# A nanobody interface with a NIPSNAP family protein

## The starting design

The target was a NIPSNAP family protein from Micrococcales, possibly a single domain of it, and the binder was a 124-residue nanobody. Nothing was measured: all structures and effects on binding came from computation.

Target sequence: MTFELRTYRSTPGRIDSLLARFRDHTDAIFATHGMVSLGYWVSDSDADTLIYVLRHDGDPALNWAAFQADPAWQAAKATSIEGGEIVADIQSIMMSPTDFSRAM

Starting nanobody: QVQLVESGGGLVQAGGSLRLSCAASERTFLIDFMGWFRQAPGKEREFVAAIFRGSGRTDYADSVKGRFTISRDNNKNTISLQMNSLKPEDTAVYYCAAGDFNSILNNPAYYVHWGQGTQVTVSS

In silico complex, binder last:
């Protein structure tokens, strides 16, 4: 199992649109591609920053490729940006658990 | 499907410069980052440089830092690679590539759209 920390910076003022895409579309589509979210947070110090952690069942690169090719995702992305871009930046850190982590 | 078209390759003497361009078209809303990879005969494809579309954040392979500069023109969905101080070991086919929803810029497995490539040859 591989874990991934993801940090999204929304376009200024568009955090609600970003959250809606995750709530209404992205999270469910992740689950169809071996990508299980462990939690979603907005930064207290920067309201335009969304942080979440994924657990990957299988190869993360293959999971992301399948996710990106999914017509449901492509449609959700197209709809979400009709009023302009909502994501300014994405950063990712791949992570392995330590032996003292609680069960995940 | 996203289409990527490279241009600007050619033959140049060592120490010279070239500028590559890559234009994206068709469904470009699917692109969050774009970059350049290169492959010399008999070698593995290697990362050169990449840029995140929104923020302009860049990454470079150590072998090209200080000599190559990636830039973007988001209005035209075009990136460029300015290659200065070229060396014979820079000889390769250069591929434009693009990906969605991921920021691991130096790993080719995260790029799902690829151009046909443009040949760069640096003579000694």
């Amino acid at each position: 199992m591989t874990f991934e920390l993801r940090t999204y910076r929304s376009t200024p003022g568009r955090i609600d649109s970003l959250l809606a895409r995750f709530r209404d579309h992205t999270d469910a589509i992740f689950a169809t591609h071996g990508m299980v979210s462990l939690g979603y947070w907005v930064s207290d110090s920067d309201a335009d920053t969304l942080i979440y952690v994924l657990r990957h069942d299988g190869d993360p690169a293959l999971n992301w490729a399948a996710f990106q090719a999914d017509p449901a995702w492509q449609a959700a992305k197209a709809t979400s940006i009709e009023g302009g871009e909502i994501v300014a930046d994405i950063q990712s850190i791949m992570m392995s658990p330590t032996d003292f982590s609680r069960a995940m | 499907q996203v289409q990527l078209v490279e241009s600007g390759g050619g033959l140049v003497q060592a120490g010279g410069s070239l500028r590559l361009s890559c234009a994206a078209s068709e469904r470009t809303f699917l692109i969050d980052f774009m970059g350049w990879f290169r492959q010399a005969p008999g070698k593995e494809r290697e990362f050169v440089a990449a840029i995140f579309r929104g923020s302009g954040r860049t990454d470079y392979a150590d072998s090209v830092k200080g000599r190559f500069t990636i830039s973007r023109d988001n209005n035209k969905n075009t990136i460029s690679l300015q290659m200065n101080s070229l060396k014979p070991e820079d000889t390769a086919v250069y591929y434009c590539a693009a990906g969605d929803f991921n920021s691991i810029l130096n790993n080719p497995a995260y790029y799902v759209h690829w151009g046909q490539g443009t040949q760069v040859t640096v003579s000694s």

Residues are numbered sequentially along each chain, without an antibody numbering scheme.

The nanobody engaged the target with all three binding loops. CDR1 lay against the target helix bearing Gln74 and Lys77, and CDR2 followed the target strand from Ala88 to Ile90. CDR3 reached between helices and strands, placing its Phe101 in a largely aromatic target pocket that included Tyr8, Trp64, Phe67 and Trp73.

Each mutant carried one swap in the nanobody and was compared with the reference, the best design up to that point, beginning with the starting design.

## Helical and charged surfaces

Swapping tyrosine 110 to tryptophan in CDR3 was predicted to impair binding. The larger ring kept the packing on target Ala61 and Trp64 and added Pro60. However, binder Ser103 lost its hold on target Ile90, and binder Ile104 left Met94, suggesting that the bulk displaced the rest of the loop.

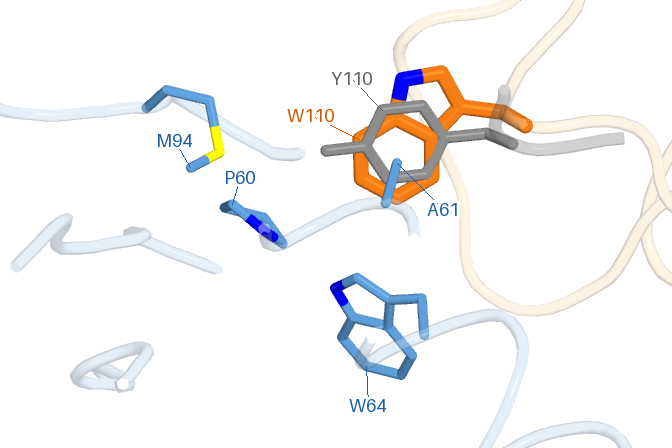
Tyrosine 110 to tryptophan, with the old side chain in gray, the new one in orange and target Pro60, Ala61, Trp64 and Met94 in blue. Each close-up shows one of several predicted models, with close polar atoms joined by dashes; the text goes by what most predictions agree on, which may be fewer bonds.

With isoleucine 31 changed to tryptophan in CDR1, computed binding went down sharply. The isoleucine had only grazed target Lys77, and the mutant could not be placed reliably on the target. A large ring may not have fitted within this loop.

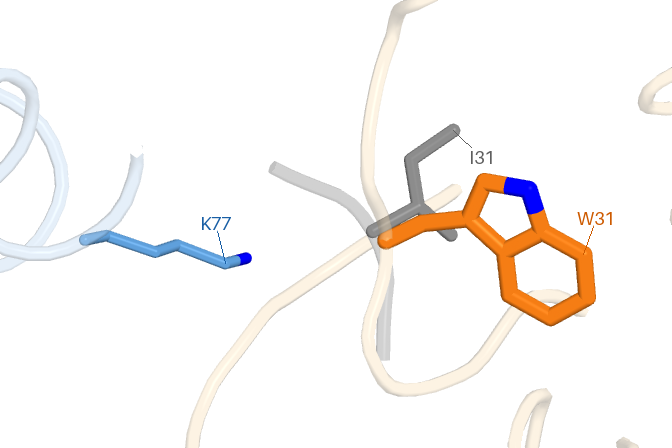
Isoleucine 31 to tryptophan, beside target Lys77.

Changing arginine 53 to glutamate in CDR2 gave a large predicted loss. The arginine had sat at the fringe of target Glu85, and no trustworthy complex emerged without it. Repulsion between neighboring carboxylates was a plausible cause.

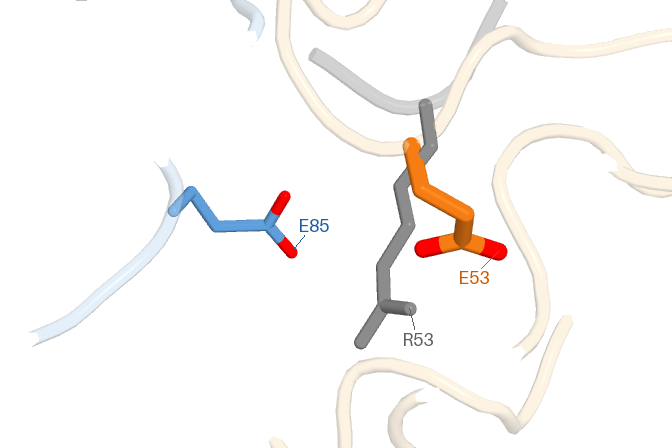
Arginine 53 to glutamate, beside target Glu85.

The swap of aspartate 100 to tyrosine in CDR3 was predicted to weaken binding greatly. The aspartate had formed a salt bridge with target Lys77 and hydrogen bonds with Trp73 and, through its backbone, Gln68. The mutant's position on the target was uncertain, probably because a bulky, neutral ring could not reproduce that polar network.

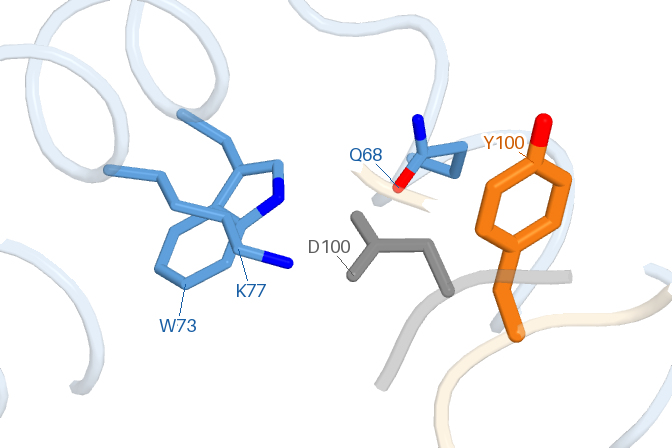
Aspartate 100 to tyrosine, with target Gln68, Trp73 and Lys77.

## The strand around target Ile90

Computed binding stayed about level when phenylalanine 52 was changed to tyrosine in CDR2. The ring still rested on target Asp89 and Ile90, though no longer on Ala88, and the added hydroxyl found no partner on the target. The reference was kept.

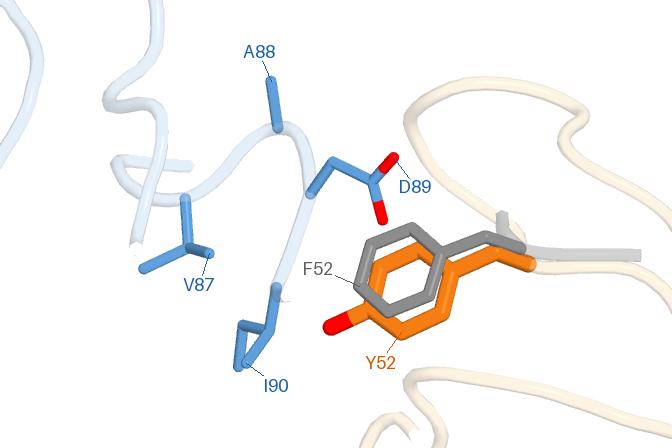
Phenylalanine 52 to tyrosine, along target Val87 to Ile90.

Swapping asparagine 102 to tyrosine in CDR3 left predicted binding essentially unchanged. The asparagine had made only marginal contacts, whereas the tyrosine packed on target Ile90 and Gln91 and hydrogen-bonded to Arg6 through its backbone. Binder Phe101 and Ser103 gave up their links to Arg6 and Ile90, so contacts seemed merely to change hands. The swap was not retained.

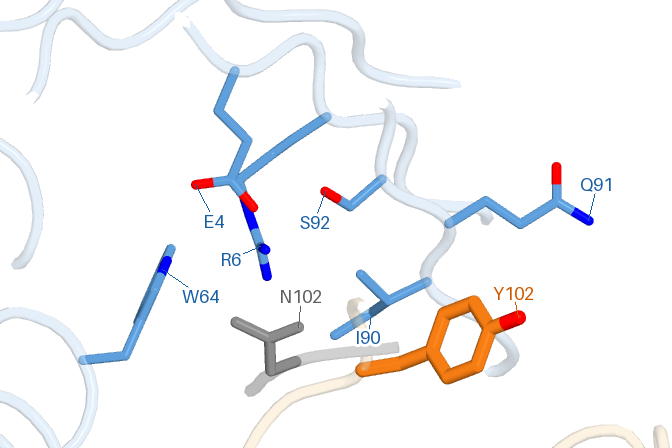
Asparagine 102 to tyrosine, with target Arg6, Trp64, Ile90 and Gln91.

## Around target Gln74 and Lys77

Changing isoleucine 31 to tyrosine was predicted to weaken binding. The ring, like the isoleucine, scarcely reached target Lys77. Hydrogen bonds shifted elsewhere, while binder Phe29 came off target Ala78 and binder Ile104 off Met94. As with tryptophan, aromatic bulk here appeared to disturb the fit.

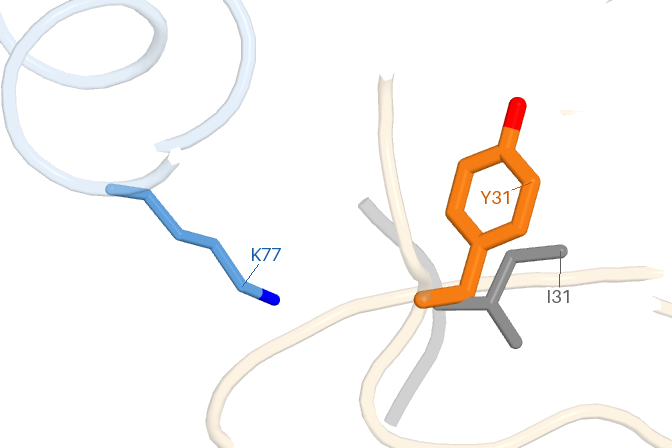
Isoleucine 31 to tyrosine, beside target Lys77.

A swap of aspartate 100 to asparagine produced a predicted loss. The amide still contacted target Gln68, but the salt bridge to Lys77 and the hydrogen bond to Trp73 disappeared. Because the two side chains are nearly the same size, this pointed to the importance of the negative charge.

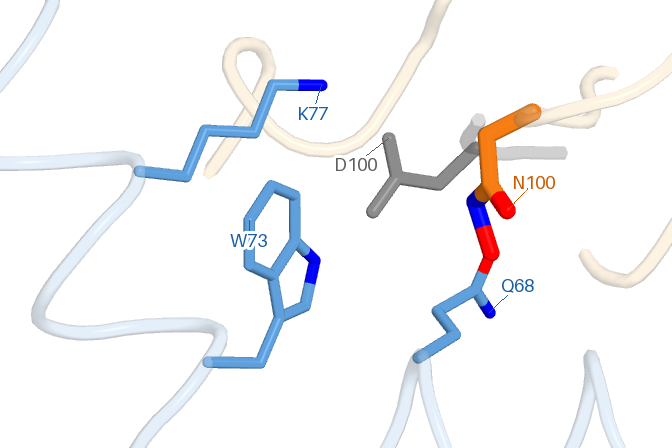
Aspartate 100 to asparagine, with target Gln68, Trp73 and Lys77.

When leucine 30 was changed to serine in CDR1, computed binding went down. The leucine had packed on target Gln74, whereas the serine lay against Lys77. The hydrogen bonds from binder Arg27 to Gln74 and from the binder Phe29 backbone to Lys77 were also lost.

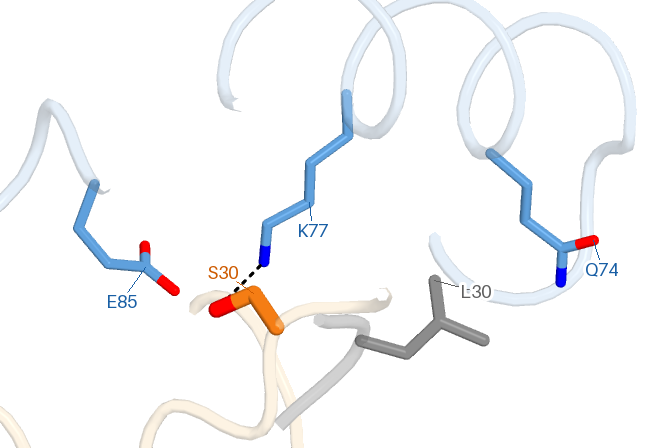
Leucine 30 to serine, with target Gln74, Lys77 and Glu85.

Swapping leucine 30 to glycine was predicted to impair binding. With no side chain, the position lost target Gln74 and only brushed Lys77. The same neighboring hydrogen bonds broke, suggesting that leucine helped hold CDR1 against the helix.

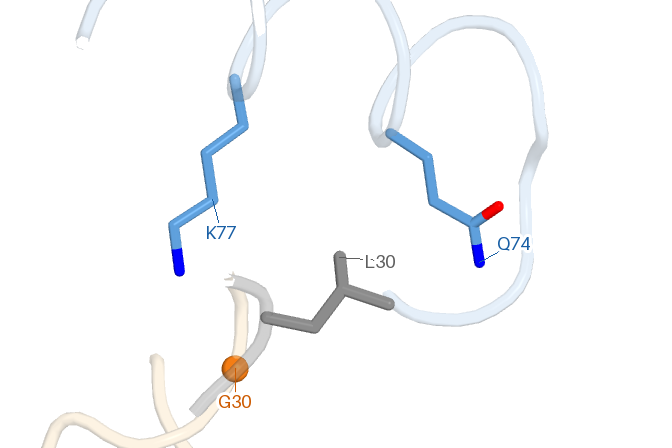
Leucine 30 to glycine, with target Gln74 and Lys77.

## The aromatic pocket and adjoining helix

Changing phenylalanine 101 to tryptophan in CDR3 made little difference to predicted binding. The larger ring lay on target Trp64 and Gln68, giving up the deeper pocket contacts and the backbone hydrogen bond to Arg6. The contacts did not explain why this cost so little. The reference stood.

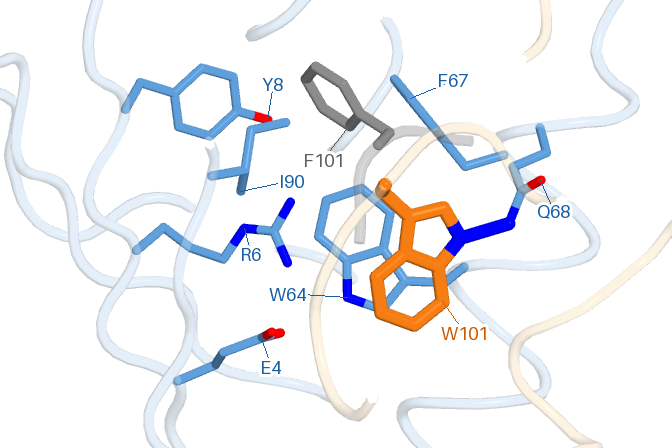
Phenylalanine 101 to tryptophan, with target Arg6, Tyr8, Trp64, Phe67 and Gln68.

The swap of leucine 30 to valine led to a predicted loss. Like serine, valine packed on target Lys77 in place of Gln74, and the hydrogen bonds from binder Arg27 and Phe29 again vanished. Hydrophobicity alone was apparently insufficient, as all three shorter residues lacked leucine's reach.

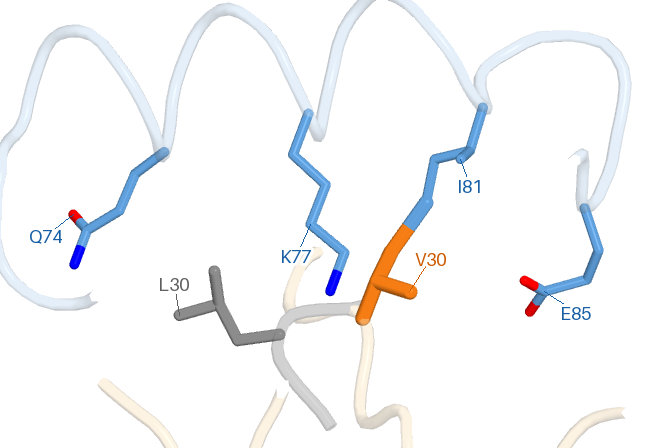
Leucine 30 to valine, with target Gln74, Lys77, Ile81 and Glu85.

## CDR2 from target Glu85 to Ile90

Swapping glycine 54 to valine in CDR2 was predicted to improve binding. Glycine had hardly met target Ala88, while valine packed on both Ala88 and Glu85, probably filling a small gap. This mutant became the reference, and in its model binder Arg53 formed a salt bridge with Glu85.

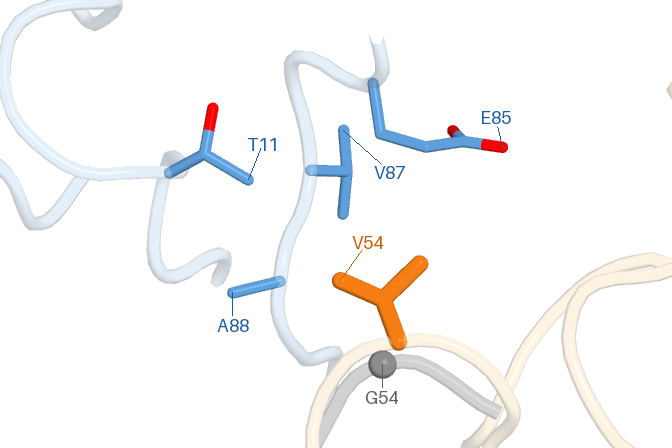
Glycine 54 to valine, with target Thr11, Glu85, Val87 and Ala88.

Computed binding went down when valine 54 was changed to tyrosine. The ring kept valine's partners and also reached target Thr11, but the salt bridge from binder Arg53 to Glu85 broke. The extra packing seemed not to repay that cost, and valine stayed.

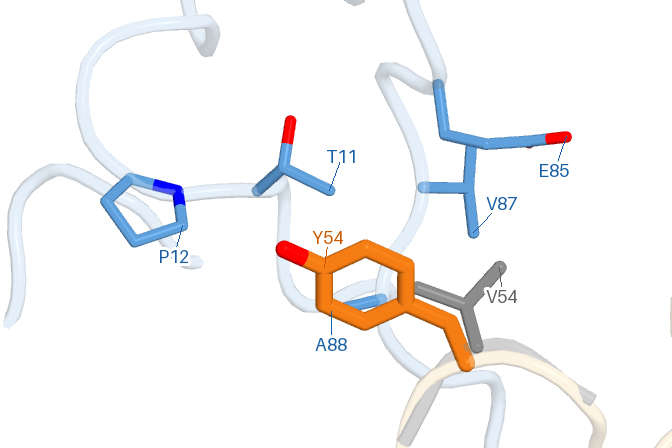
Valine 54 to tyrosine, with target Thr11, Pro12, Glu85 and Ala88.

Changing phenylalanine 52 to glutamine had no clear effect on predicted binding. A hydrogen bond to the backbone of target Ile90 replaced the ring's packing along the strand, apparently an even trade. Phenylalanine was kept.

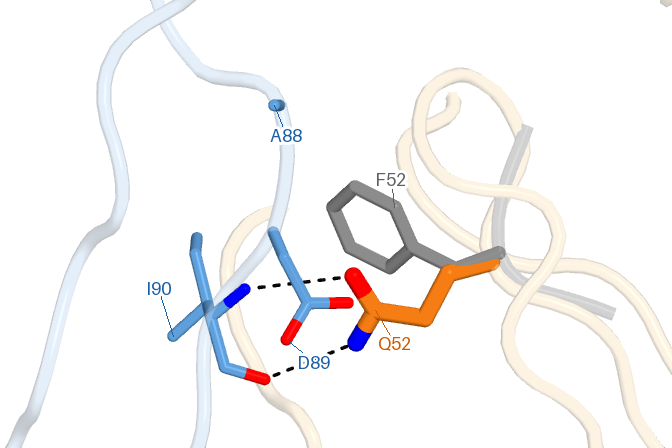
Phenylalanine 52 to glutamine, with target Ala88, Asp89 and Ile90.

A swap of arginine 53 to histidine was predicted to impair binding severely. The shorter, mostly neutral side chain lost the salt bridge and barely reached target Glu85, and added CDR3 packing did not compensate. Together with the glutamate mutant, this suggested a need for a long, positively charged residue.

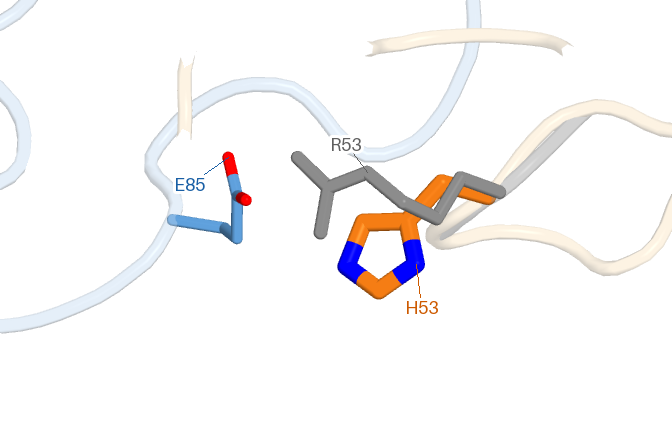
Arginine 53 to histidine, beside target Glu85.

## The tip of CDR3

Changing phenylalanine 101 to valine gave a large predicted gain. In the reference carrying Val54, the phenylalanine had lain only on target Trp64 and Gln68, shallower than in the starting model. Valine kept those contacts, added Phe67 and Trp73, and restored the backbone hydrogen bond to Arg6. A compact side chain may have let the loop seat better than either aromatic ring did. This mutant became the reference.

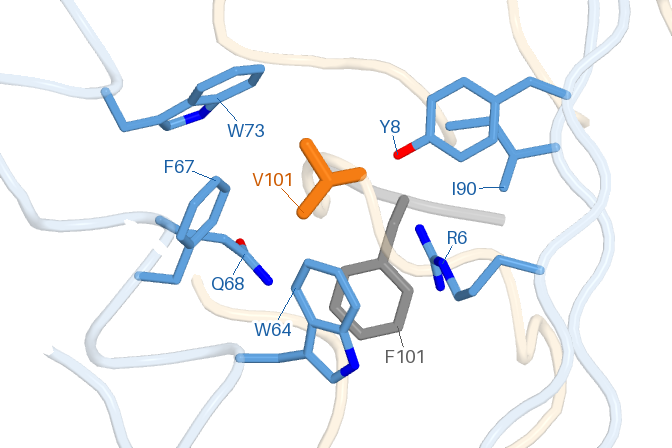
Phenylalanine 101 to valine, with target Arg6, Trp64, Phe67, Gln68 and Trp73.

With asparagine 102 swapped to glycine, computed binding went up. The asparagine's packing on target Trp64 gave way to backbone hydrogen bonds from binder Gly102 and Val101 to Gln68. Binder Asp100 lost its own backbone bond to Gln68 and Val101 shed some packing, while binder Phe33 gained contact with target Ile90. Since tyrosine had been tolerated here, the benefit probably came from glycine's backbone freedom more than from relief of crowding. The swap was carried forward.

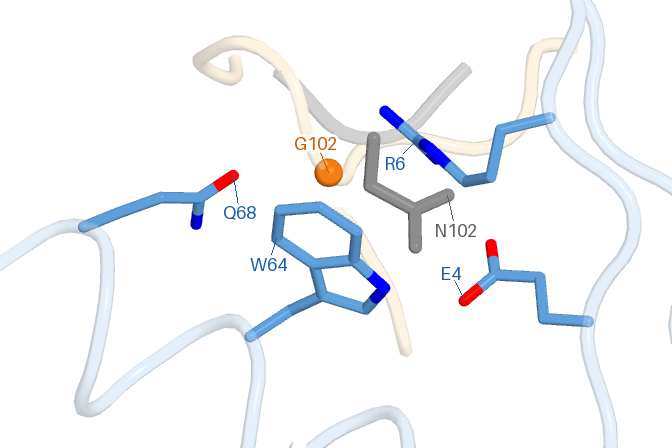
Asparagine 102 to glycine, with target Glu4, Arg6, Trp64 and Gln68.

## The complete interface

The best design combined glycine 54 to valine, phenylalanine 101 to valine and asparagine 102 to glycine. Its interface was modelled with confidence, and it was predicted to bind far more strongly than the starting design.

Final nanobody: QVQLVESGGGLVQAGGSLRLSCAASERTFLIDFMGWFRQAPGKEREFVAAIFRVSGRTDYADSVKGRFTISRDNNKNTISLQMNSLKPEDTAVYYCAAGDVGSILNNPAYYVHWGQGTQVTVSS

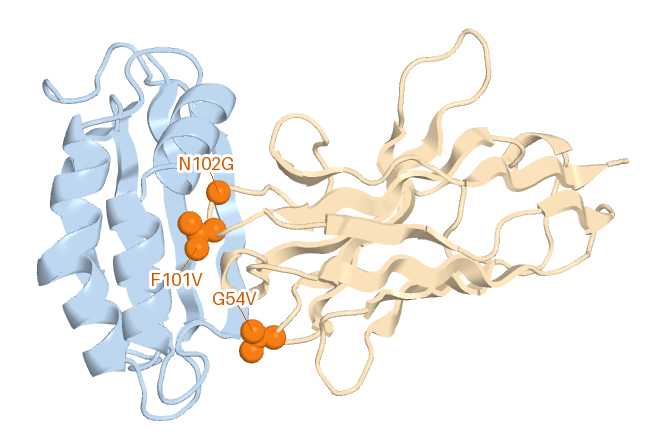
The final complex, with the target in pale blue, the binder in pale orange and the side chains that differ from the start as orange spheres.

The predictions favored complementary charges around a compact hydrophobic center. Binder position 100 called for aspartate facing target Lys77 and Trp73, and position 53 for arginine facing Glu85. Binder Asp32 and Arg57 also paired with target Lys77 and Asp89, but were never varied.

For packing, the models preferred valine at binder position 101 against target Trp64 and Trp73, valine at 54 against Glu85 and Ala88, and leucine at 30 against Gln74. Glycine at 102 suited backbone hydrogen bonding to target Gln68, while position 52 accepted either an aromatic ring or glutamine.

The predictions argued against removing the charge at binder position 53 or 100, shortening Leu30, placing aromatic rings at 31 or 54, and enlarging Tyr110 to tryptophan. Added bulk that reached more of the target often did so at the expense of existing hydrogen bonds or salt bridges.